# Side-chain swaps in a minibinder against an Xcc1710-like domain

The target is a bacterial Xcc1710-like domain-containing protein, and the sequence used here may be one domain of it. The site combines a helical face with neighboring strands and loops, where nonpolar side chains lie among charged ones.

Target sequence: MDVTPLVRSDAQVIQSYAGGGFKISSTQYDGPHYVSIETVTPWTAAKGKTVKDLTLEDFQPLIEVRADIDVVLLGTGEKIGLLSSAMRNALKQAGLTVEVMDTGAACRTYNVLIADGRRVVAALLPTA

Starting binder, 64 residues: PSVADHLNTFRARARGARSLEEIERALREFMRFARETDFNGAEQRLYERVVLVFFDRLAELRAQ

Modelled complex:
Amino acid sequence: MDVTPLVRSDAQVIQSYAGGGFKISSTQYDGPHYVSIETVTPWTAAKGKTVKDLTLEDFQPLIEVRADIDVVLLGTGEKIGLLSSAMRNALKQAGLTVEVMDTGAACRTYNVLIADGRRVVAALLPTA
Amino acid sequence: PSVADHLNTFRARARGARSLEEIERALREFMRFARETDFNGAEQRLYERVVLVFFDRLAELRAQ
């Protein structure tokens, strides 16, 4: 039996996070983005927001595909920000497991988790 | 303490955490340590294993 782990050769890998954007698999993206192993998608609803301004509606595209997501890494920008208890509970009840960290940590953790074959989405607010 | 000693201490904290509050605090400290530290090849692999331990423990605690 072949027990070779599943490794995506064309995975989206986050290379850098500066200047209000991200370099992901050699392409530059500006502003907030969702990143998964398969796709990079603008997070237009989060543009100009800090973590405290986020609402459940801002996560609706992820909620719609929640069955395919093991964990969402919320990158809160240059410094770690907090979600209220109400927002954390609302996301949990909507079926998302969300871990909150600064954007740099989210980018590094995302790369580790996709290399392990986990189904992770990075929901990233940019740094300055 | 060496970089490996610090990483092993974080791994033990993740395994020993008994609440989401405890492991989330430990995770924030771990992420800060990682941001402030340059890892060599062996240290990078240990760091990656510790990340996985944290996320496994988070999942265990959330399932309770």
């Amino acid at each position: 039996m072949d027990v070779t782990p599943l490794v995506r050769s064309d995975a989206q890998v986050i290379q850098s996070y500066a200047g209000g954007g991200f370099k992901i698999s050699s392409t530059q993206y500006d502003g907030p983005h969702y990143v998964s192993i398969e796709t990079v998608t603008p997070w237009t609803a989060a543009k100009g927001k800090t973590v405290k301004d986020l609402t459940l509606e801002d996560f609706q595209p992820l909620i719609e595909v929640r069955a395919d997501i093991d964990v969402v890494l919320l990158g809160t920008g240059e410094k770690i920000g907090l979600l209220s208890s109400a927002m954390r509970n609302a996301l949990k009840q909507a079926g998302l497991t969300v871990e909150v960290m600064d954007t740099g940590a989210a980018c590094r953790t995302y790369n580790v988790l996709i290399a392990d074959g986990r189904r992770v989405v990075a929901a990233l607010l940019p740094t300055a | 303490p060496s970089v490996a000693d610090h990483l092993n201490t974080f791994r033990a904290r993740a395994r020993g955490a008994r609440s989401l509050e405890e492991i989330e605090r430990a995770l924030r400290e771990f992420m800060r340590f990682a941001r402030e530290t340059d890892f060599n090849g062996a240290e990078q692999r240990l760091y990656e294993r510790v990340v996985l331990v944290f996320f496994d423990r988070l999942a265990e605690l959330r399932a309770q």

On the target, A105, R108, T109, V112, L113 and D116 form the helical face. Strands supply V71, L73, T97, V98, E99 and M101, loops supply I80 and R118, and another helix adds R88. The binder meets this surface with helices 2 and 3.

All structures and outcomes described here are computed, and none is measured. Each step is compared with the parent, the best design up to that point.

## The binder loop and the end of helix 2

Step 1, F39->L, is predicted to stabilize the complex. This binder loop position makes no persistent contact with the target as either phenylalanine or leucine, so the contacts do not explain the gain. L39 is carried forward.

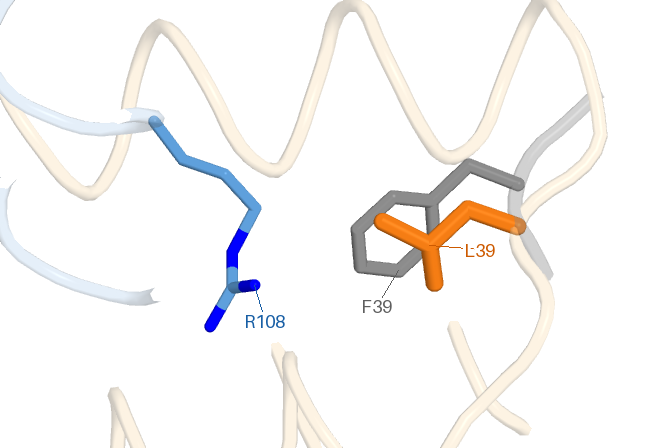
F39->L with target R108, showing the old side chain in gray, the new one in orange and the target residue in blue. Dashes in these pictures mark polar contacts in a single prediction; the text counts only contacts that most of the models share.

In step 2, R35->G gives a predicted gain. Binder R35, in helix 2, only grazes target E78, D102 and R108, and glycine retains a marginal contact with R108. Removing a flexible, positive side chain from beside a target arginine may relieve some repulsion. G35 joins the parent.

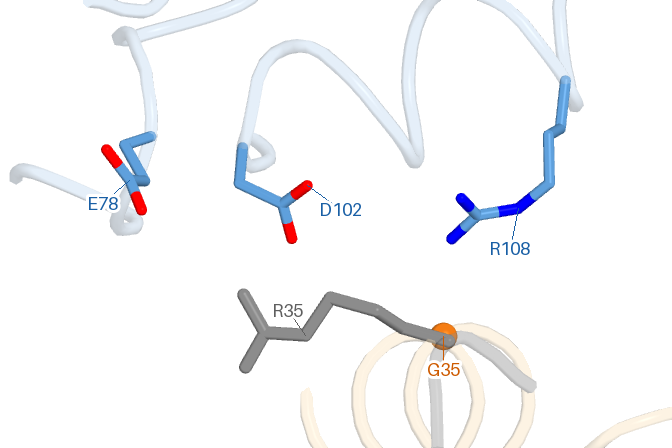
R35->G with target E78, D102 and R108.

## The helical face and its surroundings

Step 3, E48->D, is computed to be strongly unfavorable. Both side chains rest against target V112 from binder helix 3, and the variant even adds contacts from binder L27 to target E99 and from binder M31 to target M101. No lost contact accounts for the result. Aspartate is one methylene shorter and a poorer helix former, so it may draw charge too near the nonpolar contact or unsettle the helix. The parent keeps E48.

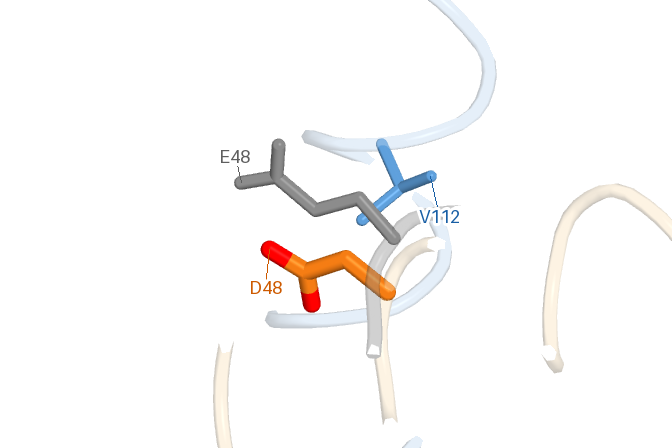
E48->D with target V112.

Step 4 combines E24->R and M31->N in helix 2, and predicted affinity is higher. Binder E24 lies close to the similarly charged target E99, whereas R24 forms a salt bridge with it, despite sitting near the positive target R88. Binder M31 lies against target A105 and T109; N31 keeps the A105 contact and makes a backbone hydrogen bond to R108. Either change could help, and their contributions cannot be separated here. Both are carried forward.

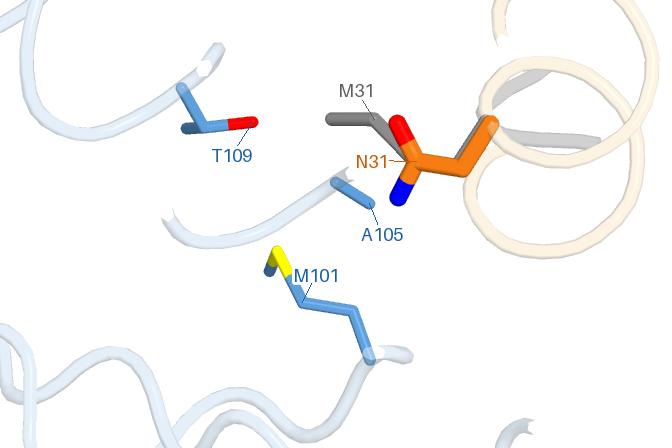
M31->N with target M101, A105 and T109.

With G35->D in step 5, predicted affinity is essentially unchanged. Binder D35 forms a salt bridge with target R108 but also approaches the negative D102. Binder Y47 gains packing and a hydrogen bond with R108, while binder N31 loses its backbone bond to that residue. These effects plausibly offset one another, and G35 stays.

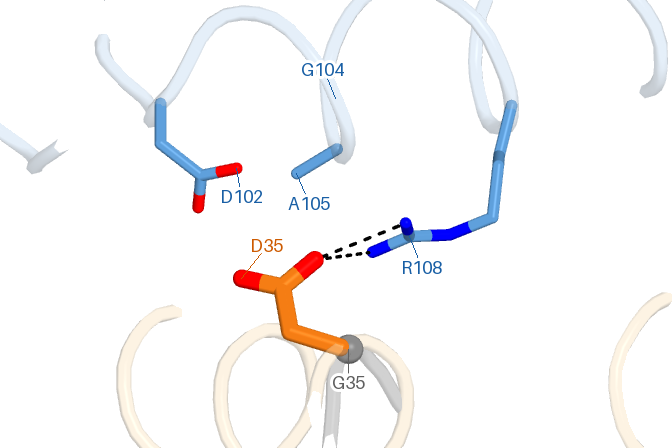
G35->D with target D102, G104, A105 and R108.

Step 6 pairs D5->E with L39->F and is computed to be neutral. Neither binder position, in helix 1 and the loop respectively, holds a lasting target contact before or after. Restoring phenylalanine in this setting does not reverse the predicted gain of step 1, which cautions against treating leucine as essential. Neither swap is kept.

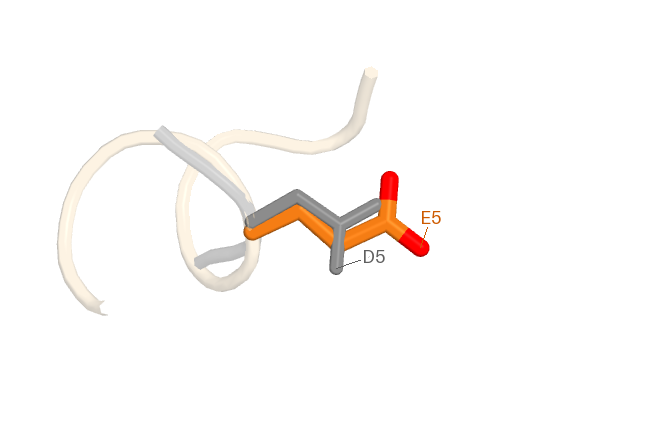
D5->E, with no target residue near enough to be drawn.

## Helix 3 and the flanks of the site

Step 7, Y47->V with F55->Q, is predicted to destabilize the complex severely. In the parent, binder F55 nestles among target L73, E99, T109 and L113, while binder Y47 brushes R108, T109 and V112. The variant adopts a different pose: Q55 hydrogen-bonds to the backbone of target N111 and lies against V112 and A115, and V47 just reaches R108. Replacing an aromatic ring with a polar amide in a largely nonpolar patch is a likely cause, although Y47->V may contribute. The parent is retained.

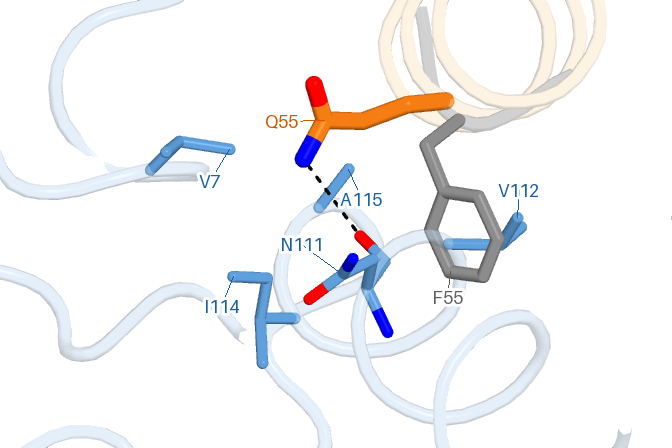
F55->Q with target V7, N111, V112, I114 and A115, the old binder overlaid on the new pose.

A42->E, step 8, brings neither a predicted gain nor a loss. Neither side chain at this helix 3 position engages the target consistently, so the added charge presumably has little to act on. A42 remains.

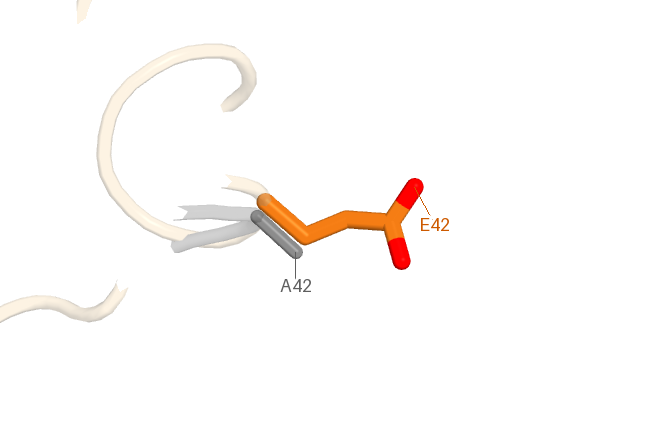
A42->E, with no target residue close enough to appear.

Step 9 makes D5->E and R28->A, and the variant is expected to bind about as well as the parent. Binder position 5 again has no stable target contact. In helix 2, binder R28 leans on target I80, which alanine scarcely reaches, suggesting that this contact contributes little. Neither swap is carried forward.

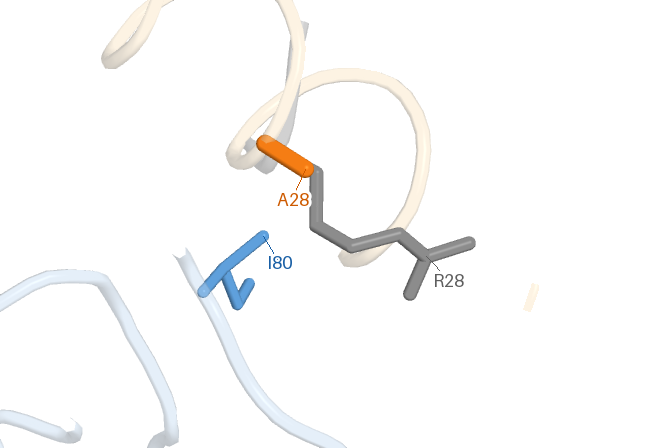
R28->A with target I80.

In step 10, R62->Y leaves predicted affinity about level. Near the end of helix 3, binder R62 contacts target T97 and forms a salt bridge with E99. Tyrosine preserves the T97 contact and offers E99 a hydrogen bond, apparently an adequate substitute for the charge pair. The parent keeps R62.

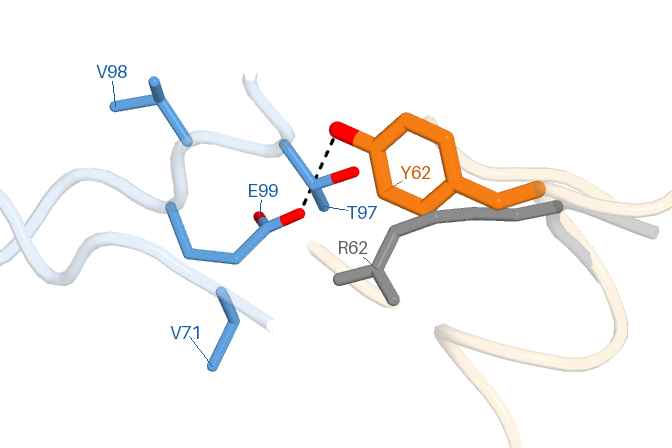
R62->Y with target V71, T97, V98 and E99.

Step 11, F55->P, produces a large predicted loss. The contacts of binder F55 with target L73, E99, T109 and L113 disappear, and the binder settles into another orientation with P55 against target V13. Proline lacks both the aromatic surface and the backbone NH needed for helical hydrogen bonding. Together with step 7, this suggests that F55 anchors the pose, though helix distortion may add to the damage. F55 is retained.

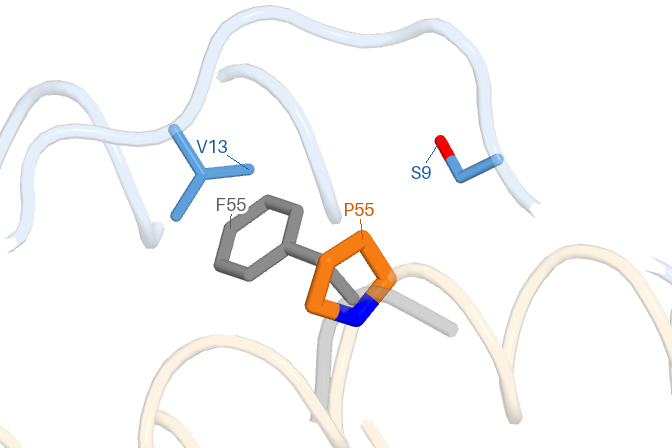
F55->P with target S9 and V13, the old binder overlaid on the new pose.

## Helix 2 beside target I80, A105 and R108

Step 12, A34->M, has no appreciable effect on predicted affinity. Binder residue 34 only skims target R108 in either form, so the longer side chain seems to find no useful surface. Binder Y47 gains a contact with target V112 without evident benefit, and A34 stays.

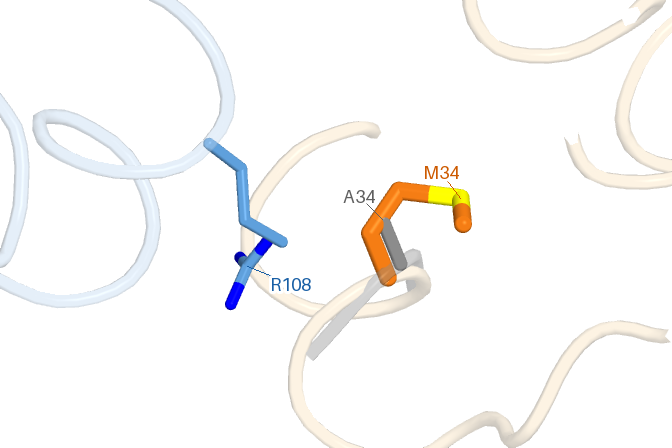
A34->M with target R108.

R28->Q in step 13 is computed to be neutral. Like arginine, the binder's glutamine lies against target I80, probably through its methylene groups, which would make the positive charge unnecessary. The parent is unchanged.

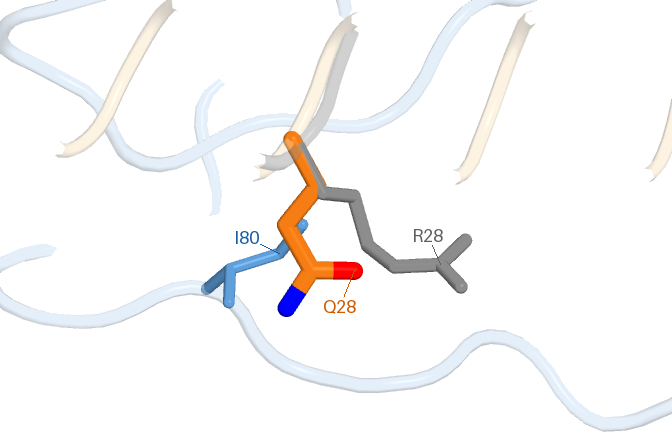
R28->Q with target I80.

Step 14, R28->V, yields a binder expected to be neither stronger nor weaker. The short, branched valine reduces the packing against target I80 to a glancing contact. With alanine and glutamine also tolerated, binder position 28 appears permissive. R28 remains.

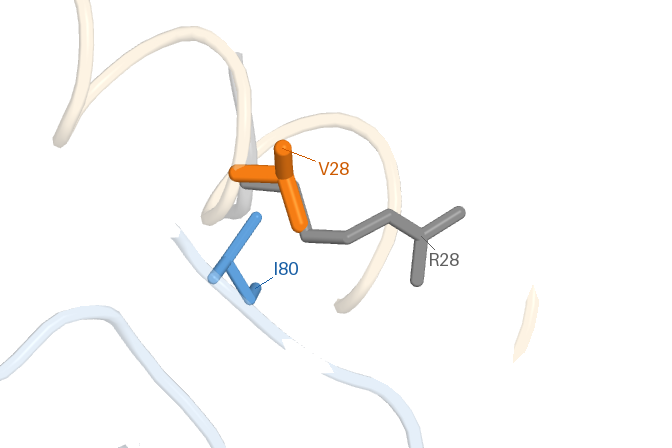
R28->V with target I80.

For N31->D in step 15, the predicted stability of the complex is about the same. Binder D31 preserves both the contact with target A105 and the backbone hydrogen bond to R108. Asparagine and aspartate are nearly identical in size, so fit may matter more than charge here. The parent keeps N31.

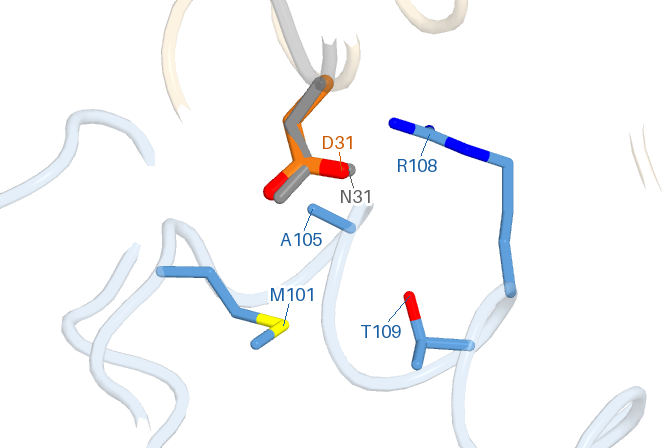
N31->D with target M101, A105, R108 and T109.

## Across the site from target V112 to E99

Step 16, E48->R, makes little difference to predicted affinity. Binder R48 still rests on target V112, and elsewhere binder R24 is no longer close to the positive target R88. Since a charge reversal is tolerated, the predicted loss with aspartate in step 3 more likely reflects side-chain length or helix preference. E48 is retained.

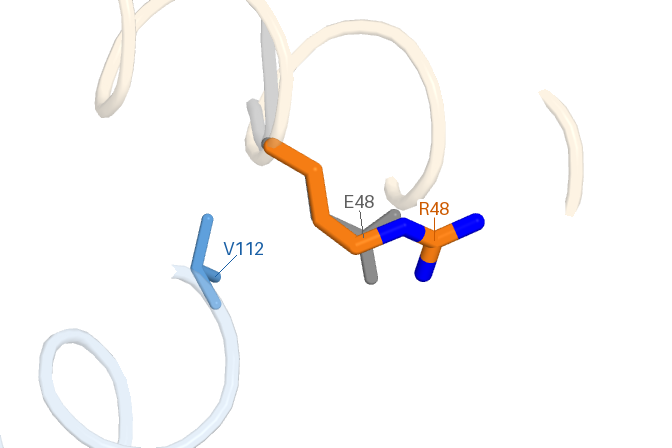
E48->R with target V112.

In step 17, R24->Q is computed to be neither favorable nor unfavorable. Binder Q24 replaces the salt bridge to target E99 with a hydrogen bond and removes the like-charge pairing with target R88. Less attraction may be balanced by less repulsion. R24 stays in the parent.

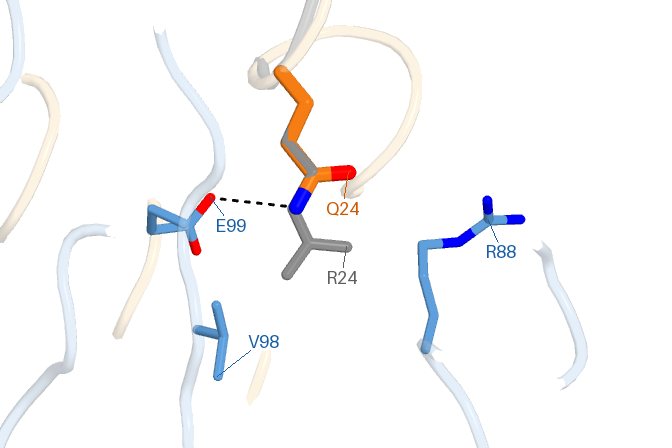
R24->Q with target R88, V98 and E99.

Step 18 introduces N31->W, and the variant is expected to be a weaker binder. Binder W31 spreads across target M101, A105 and T109, but the backbone hydrogen bond to R108 is lost. The bulky indole may prevent the close approach that asparagine and aspartate allow, at a cost the wider packing does not repay. The swap is not kept.

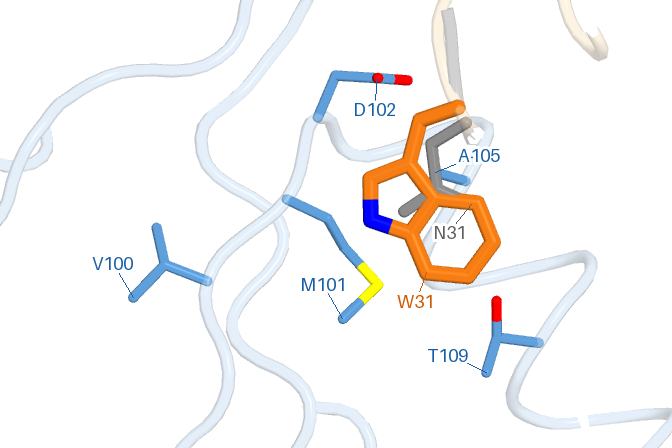
N31->W with target V100, M101, D102, A105 and T109.

Step 19 joins R24->Q with E48->Q, leaving predicted affinity much as it is. Binder Q24 again hydrogen-bonds to target E99 in place of the salt bridge, and binder Q48 maintains the contact with target V112. This agrees with steps 16 and 17, in which neither position appears to need the charge it has in the parent. Neither swap is adopted.

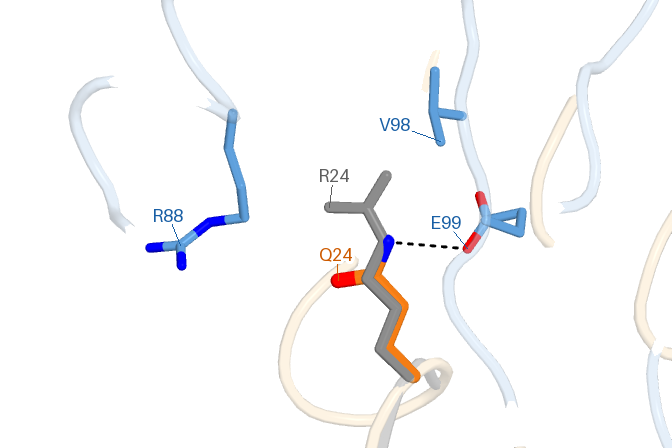
R24->Q in the double variant, with target R88, V98 and E99.

## The whole interface

The best design overall is the variant from step 4, carrying E24->R, M31->N, R35->G and F39->L. Its predicted affinity is far higher than that of the starting binder, and its interface is modelled with confidence.

Final binder: PSVADHLNTFRARARGARSLEEIRRALREFNRFAGETDLNGAEQRLYERVVLVFFDRLAELRAQ

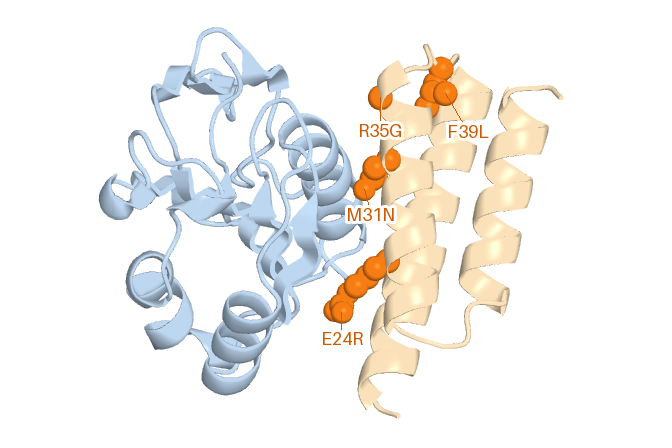
The final complex, with the target in pale blue, the binder in pale orange and the side chains that differ from the start as orange spheres.

On binder helix 3, the predictions favor a large nonpolar side chain at position 55, here phenylalanine, seated among target L73, E99, T109 and L113. At position 48 they favor a long, helix-compatible residue against target V112, with glutamate, glutamine and arginine all serving. Binder V51 and L52 also cover V112, L58 lies against target E99, and D56 pairs with target R118, although these positions are not varied.

Near target E99, the predictions favor hydrogen-bond donors: arginine or glutamine at binder position 24, and arginine or tyrosine at 62. Binder position 31 suits a compact asparagine or aspartate beside target A105 and R108, position 35 accepts glycine or aspartate, and position 28 tolerates varied side chains. The choices they argue against are arginine at 35, tryptophan at 31 and, most strongly, aspartate at 48 and loss of the aromatic ring at 55.